Designing a minibinder against an anti-sigma factor antagonist

The target is an anti-sigma factor antagonist from Embleya, and the sequence used here may be just one domain of it. Its binding site spans helices and loops, mixing hydrophobic side chains with charged ones.

Target sequence: MSSRRPHTRRPAPAATARRPGRRHRETATHLRVRVTPYGDRLLVRVSGEIDIDSAPLLRSALDTALDHGAPRVDVDMRGVTFCDSTALHVLLRARTKAAQSRVGLALAPGDRVRRILAITNTAHLFAPLAVPLRP

Starting binder, 67 residues: PPISSITPETLRELYRKMGDPYKAYAYILRFIKRRRDGASPEEVEEAINLVYRVFKEIFEEYRRENA

On the target, the loops contribute Glu49, Asp51, Phe82 and Asp84, while the helices supply Ser85, Leu88, Arg115, Ile119 and Thr120. The binder meets them with its second and third helices. Every structure and outcome here is computed, and none is measured. Each variant is compared with the parent sequence, meaning the best design up to that point.

The predicted affinity of the L29S+D37E+F59P variant comes out far behind the parent sequence, with no dependable bound structure. The binder gives up Leu29, which lay against target Asp84, and Phe59, which covered target Ile119 and Thr120; its Asp37 had no lasting contact. Proline may also disrupt the third helix.

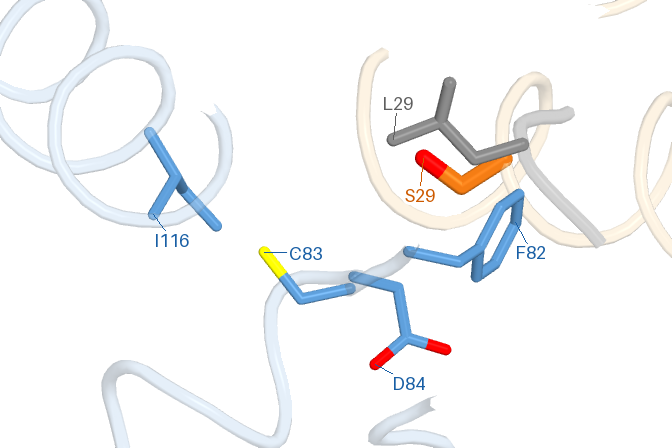
L29S beside target Phe82, Cys83, Asp84 and Ile116, with the old side chain gray, the new one orange and the target's residues blue. Only one of the repeated predictions is pictured each time, with dashes for its possible hydrogen bonds; the discussion ignores those that don't recur across predictions.

For the binder carrying A26E+L29E+F59Y, predicted association is strongly disfavored, and its placement is uncertain. Binder Ala26 and Leu29 both rested on target Asp84, so two glutamates there plausibly repel it. The effect of the added hydroxyl at binder position 59 cannot be separated out.

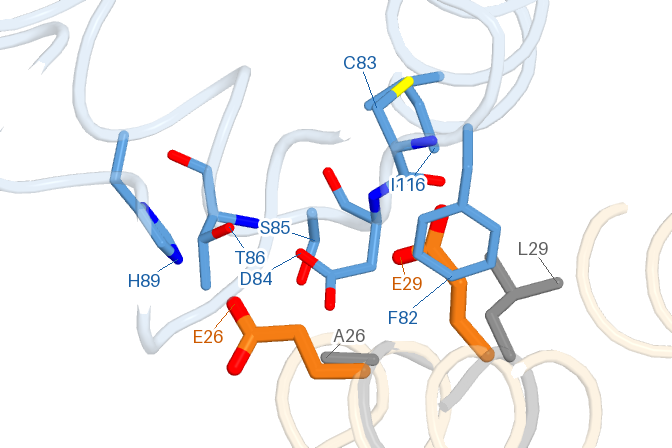
A26E and L29E laid onto the parent's pose, near target Phe82, Asp84 and Ser85.

In the presence of I48F+N49V+F59D, modelled binding appears diminished, and the binder sits differently. Its Phe48 reaches target Phe82 and Asp84, and its Val49 trades a hydrogen bond to target Arg115 for contact with Ile119. Binder Asp59 has no steady partner, as one might expect of a charge beside a greasy patch.

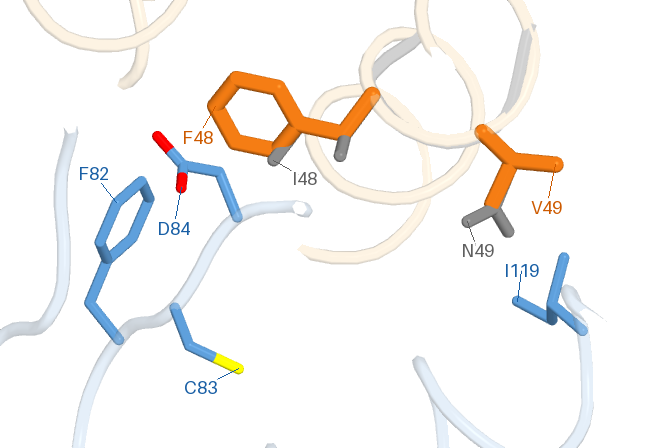
I48F and N49V near target Phe82, Asp84 and Ile119, with the old binder laid onto the new pose.

Here's the takeaway for Y22F+R63Q: predicted binding deteriorates sharply, leaving no reliable pose. Binder Tyr22 had a backbone hydrogen bond with target Ser85 and lay on Leu88 and Thr120. Binder Arg63 bonded to the backbone of target Ile119 and touched Asn121. Either replacement could be responsible.

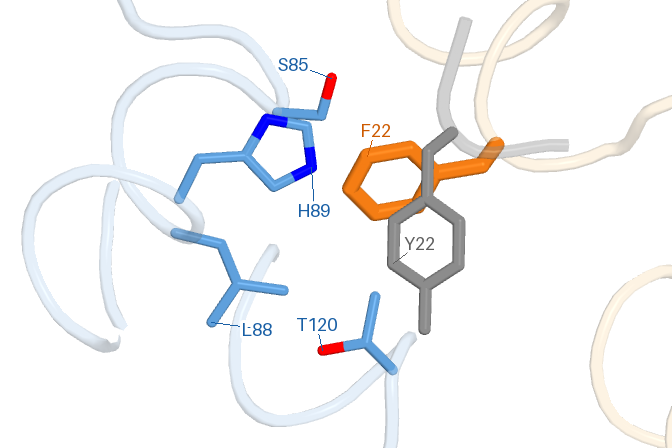
Y22F beside target Ser85, Leu88, His89 and Thr120.

Should R63Q be made alone, recognition of the target is expected to deteriorate sharply, again without a settled pose. Glutamine is shorter than arginine and uncharged, so it may hold the backbone of target Ile119 poorly. This loss is enough to account for the previous result, leaving Y22F unresolved.

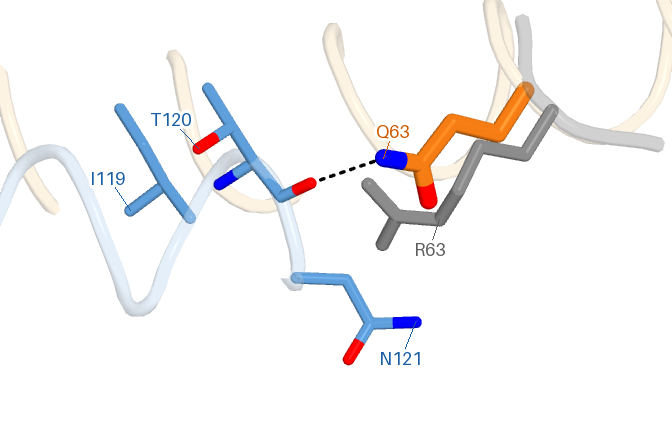
R63Q beside target Ile119, Thr120 and Asn121.

Taken together, E13R+Y25Q+K33R appear to disfavor binding heavily in the model, which finds no convincing complex. Binder Glu13 made no stable contact, but Tyr25 leaned on target Ile119, and Lys33 formed salt bridges with target Glu49 and Asp51. Arginine keeps that charge, so the lost ring is a reasonable suspect, though an unproven one.

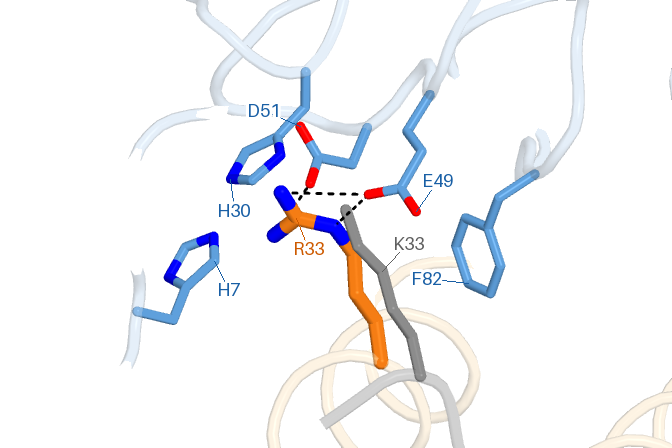
K33R near target Glu49, Asp51 and Phe82.

The computed affinity of the R63L variant comes out behind the parent sequence. Binder Leu63 touches target Thr120, but its side chain cannot hydrogen-bond to the backbone of Ile119. That packing may explain why it costs less than glutamine, though neither matches arginine.

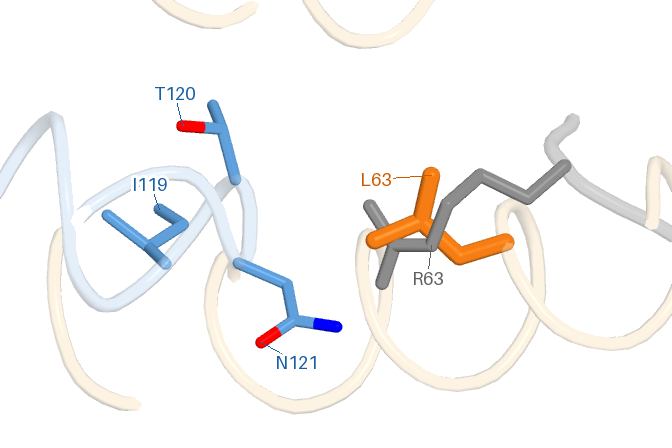
R63L beside target Ile119, Thr120 and Asn121.

With Y25K+D37G, predicted association is strongly disfavored, and the binder has no clear placement. Its Asp37 sits in a loop without a steady partner. Replacing its Tyr25 probably matters more, since a positive charge takes the place of a ring against target Ile119, close to Arg115.

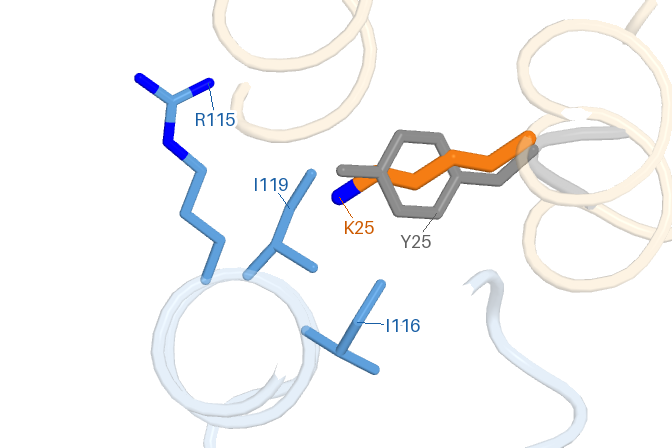
Y25K laid onto the parent's pose, near target Arg115, Ile116 and Ile119.

In the presence of F59L, predicted binding appears diminished. Binder Leu59 keeps target Ile119 but loses Thr120, and binder Leu29 slips off target Asp84. Hydrophobicity alone seems insufficient here, and the broader ring probably helps seat the binder.

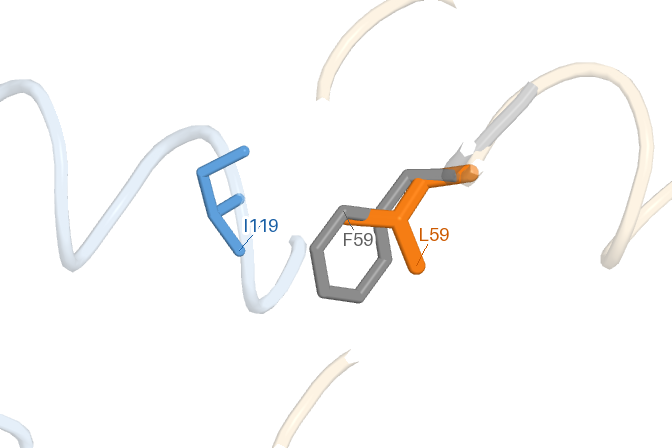
F59L beside target Ile119, with the old binder laid onto the new pose.

The takeaway for K56L is that modelled binding deteriorates severely, with no trustworthy pose. Binder Lys56 only grazed target Ile119, so lost contacts do not explain the drop. A branched side chain may crowd this spot.

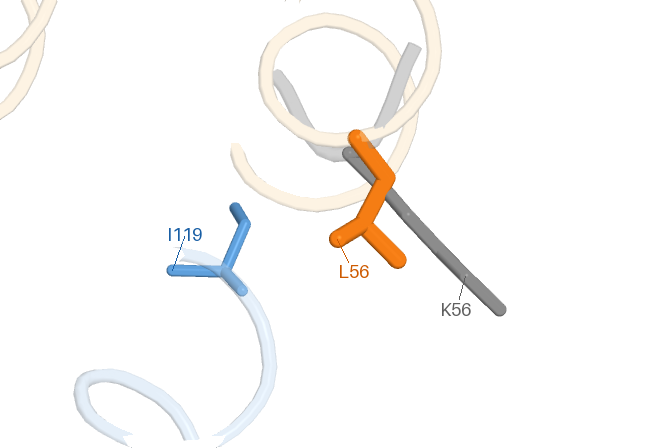
K56L laid onto the parent's pose, beside target Ile119.

Should K33N+Y52H be made, recognition is expected to deteriorate greatly, and no pose stands out. Binder Asn33 lacks the charge that paired with target Glu49 and Asp51. Binder His52 offers a smaller, more polar ring where tyrosine covered target Arg115 and Ile119. Both could contribute.

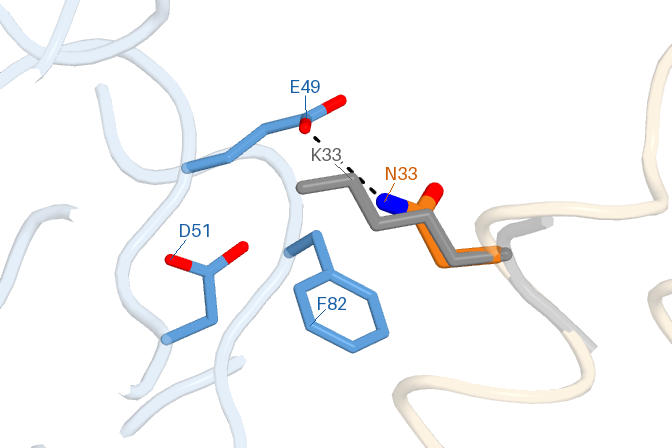
K33N near target Glu49, Asp51 and Phe82.

Taken on its own, Y25F appears to favor binding strongly in the prediction, and it enters the parent sequence. Binder Tyr25 touched only target Ile119, whereas Phe25 also reaches Ser85 and Ile116, and binder Tyr52 gains Ile116 too. Without its hydroxyl, the ring can presumably settle deeper among the isoleucines, which fits the poor showing of variants with glutamine or lysine here.

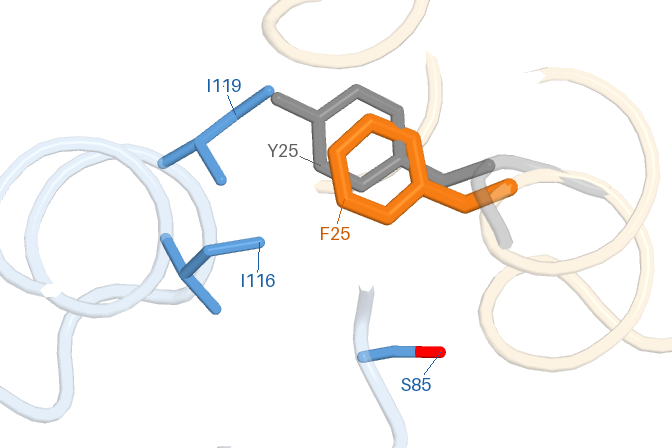
Y25F among target Ser85, Ile116 and Ile119.

The predicted affinity of R30N+I48Y+N49D comes out behind this new parent. Binder Asn30 hydrogen-bonds to target Asp84, Tyr48 meets target Phe82, and Asp49 forms a salt bridge with target Arg115. However, binder Tyr22 and Phe25 lose target Ser85, and Tyr52 loses target Ile116. The new contacts may come at the expense of the central packing.

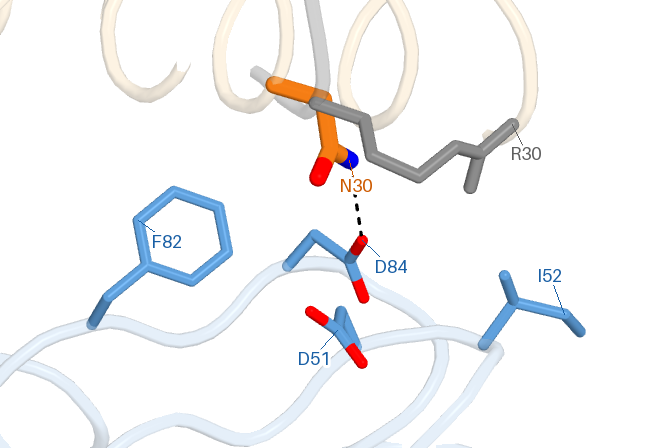
R30N near target Asp51, Ile52, Phe82 and Asp84.

For R36M+Y52R+F59H, computed association is heavily disfavored, with no credible bound arrangement. Binder Met36 cannot keep the salt bridge to target Glu49, Arg52 brings a like charge toward target Arg115, and His59 puts a polar ring by target Ile119. Any of these could hurt.

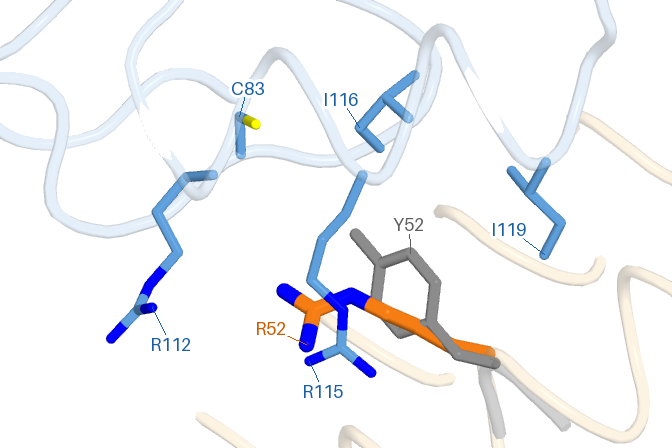
Y52R laid onto the parent's pose, near target Arg112, Arg115, Ile116 and Ile119.

With A26H, predicted binding appears greatly diminished, and the pose becomes uncertain. Binder Ala26 fits against target Asp84, probably leaving little room for a ring. Crowding could also have affected the earlier glutamate here.

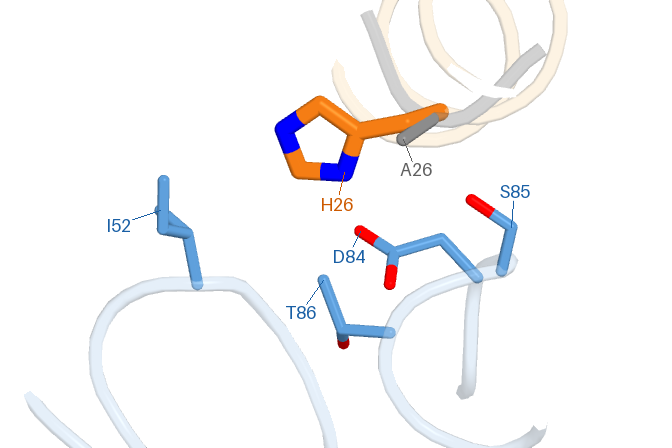
A26H near target Ile52, Asp84, Ser85 and Thr86.

The takeaway for Y22V+R34T is a steep fall in predicted binding, without a dependable pose. Binder Arg34 had no regular partner, while Tyr22 lay across target Ser85 and His89 in the parent. Valine's short reach is the likelier cause, although the pair is not separated.

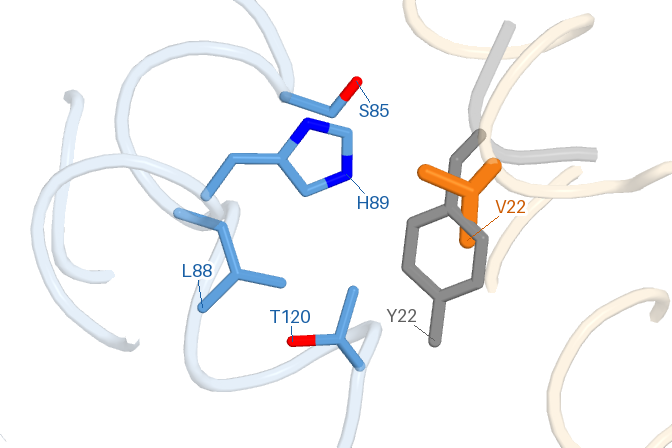
Y22V beside target Ser85, Leu88, His89 and Thr120.

Should R30N+K56A be made, recognition is expected to improve, and both replacements join the parent sequence. Binder position 30 exchanges contact with target Ile52 for a hydrogen bond to Asp84. Binder Ala56 sits against target Ile119, suggesting that a small group fits where leucine does not. Neither can take sole credit, and R30N fared worse in different company.

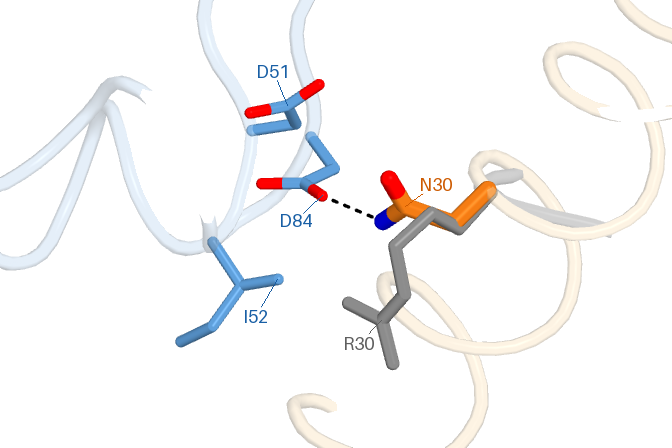
R30N near target Asp51, Ile52 and Asp84.

Taken together, K23A+L29M+I48Y appear to favor binding in the model, and all three are carried forward. Binder position 23 has no steady contact either way. Binder Met29 keeps target Phe82 but releases Asp84, Tyr48 takes over from isoleucine against Phe82, and Tyr52 loses target Ile116 and Ile119. These contacts do not explain the gain, though a ring may suit Phe82 better.

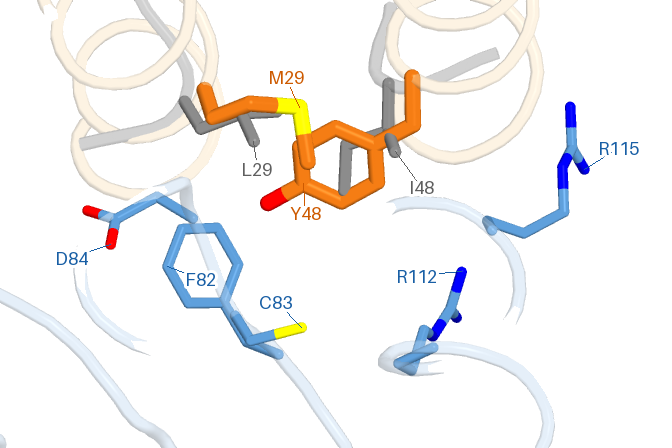
L29M and I48Y near target Phe82, Asp84, Arg112 and Arg115.

The predicted affinity of the Y48F variant comes out about even, so the parent sequence keeps its tyrosine. Either binder ring rests on target Phe82, suggesting that the hydroxyl contributes little.

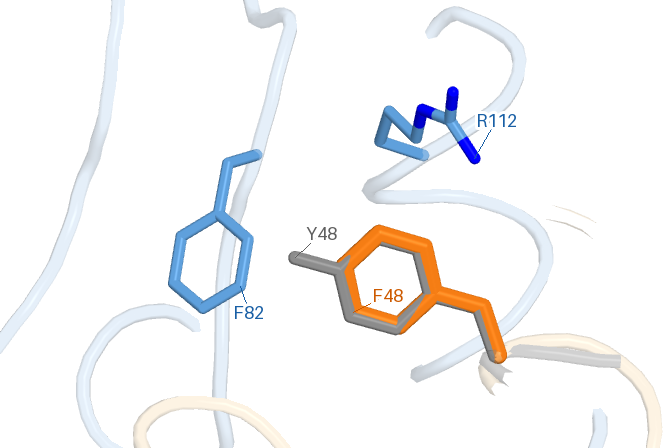
Y48F near target Phe82 and Arg112.

The best design overall carries K23A+Y25F+L29M+R30N+I48Y+K56A. It is predicted to bind far better than the starting binder, with a confidently modelled interface.

Final sequence: PPISSITPETLRELYRKMGDPYAAFAYIMNFIKRRRDGASPEEVEEAYNLVYRVFAEIFEEYRRENA

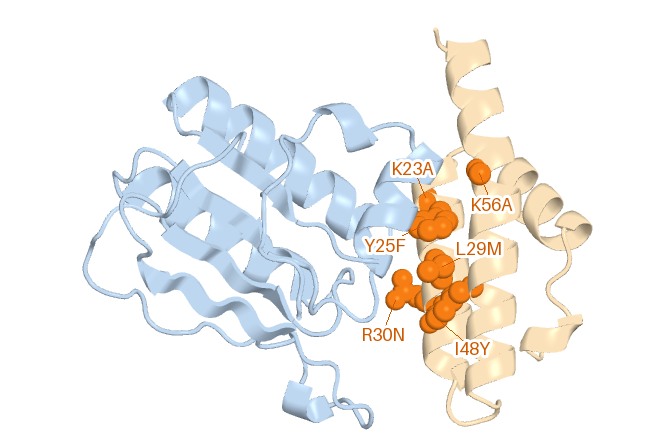
The final complex, with the target pale blue, the binder pale orange and the side chains that differ from the start as orange spheres.

The predictions favor a binder that covers the target's Ile116, Ile119 and Thr120 with nonpolar rings. Phenylalanine at binder position 25 is the clearest single gain, and at 59 it outperforms leucine. Nearby, the binder's Tyr22 lies over target Ser85, Leu88 and His89, and its Tyr52 rests on target Arg115. Alanine appears to suit binder positions 26 and 56, facing target Asp84 and Ile119. Target Phe82 is met by the binder's Met29 and either tyrosine or phenylalanine at 48.

Around that core, the favored design supplies matching polar partners. Binder Lys33 pairs with target Glu49 and Asp51, Arg36 with target Glu49, and Glu45 with target Arg112. Binder Asn30 and Asn49 hydrogen-bond to target Asp84 and Arg115, respectively, while binder Arg63 holds the backbone of target Ile119 and Thr120. The predictions argue against replacing Arg63, shrinking Phe59, or putting histidine at 26 or leucine at 56. Less directly, since these changes came in combinations, they also discourage acids facing the target's Asp84 and polar replacements for the rings against its isoleucines.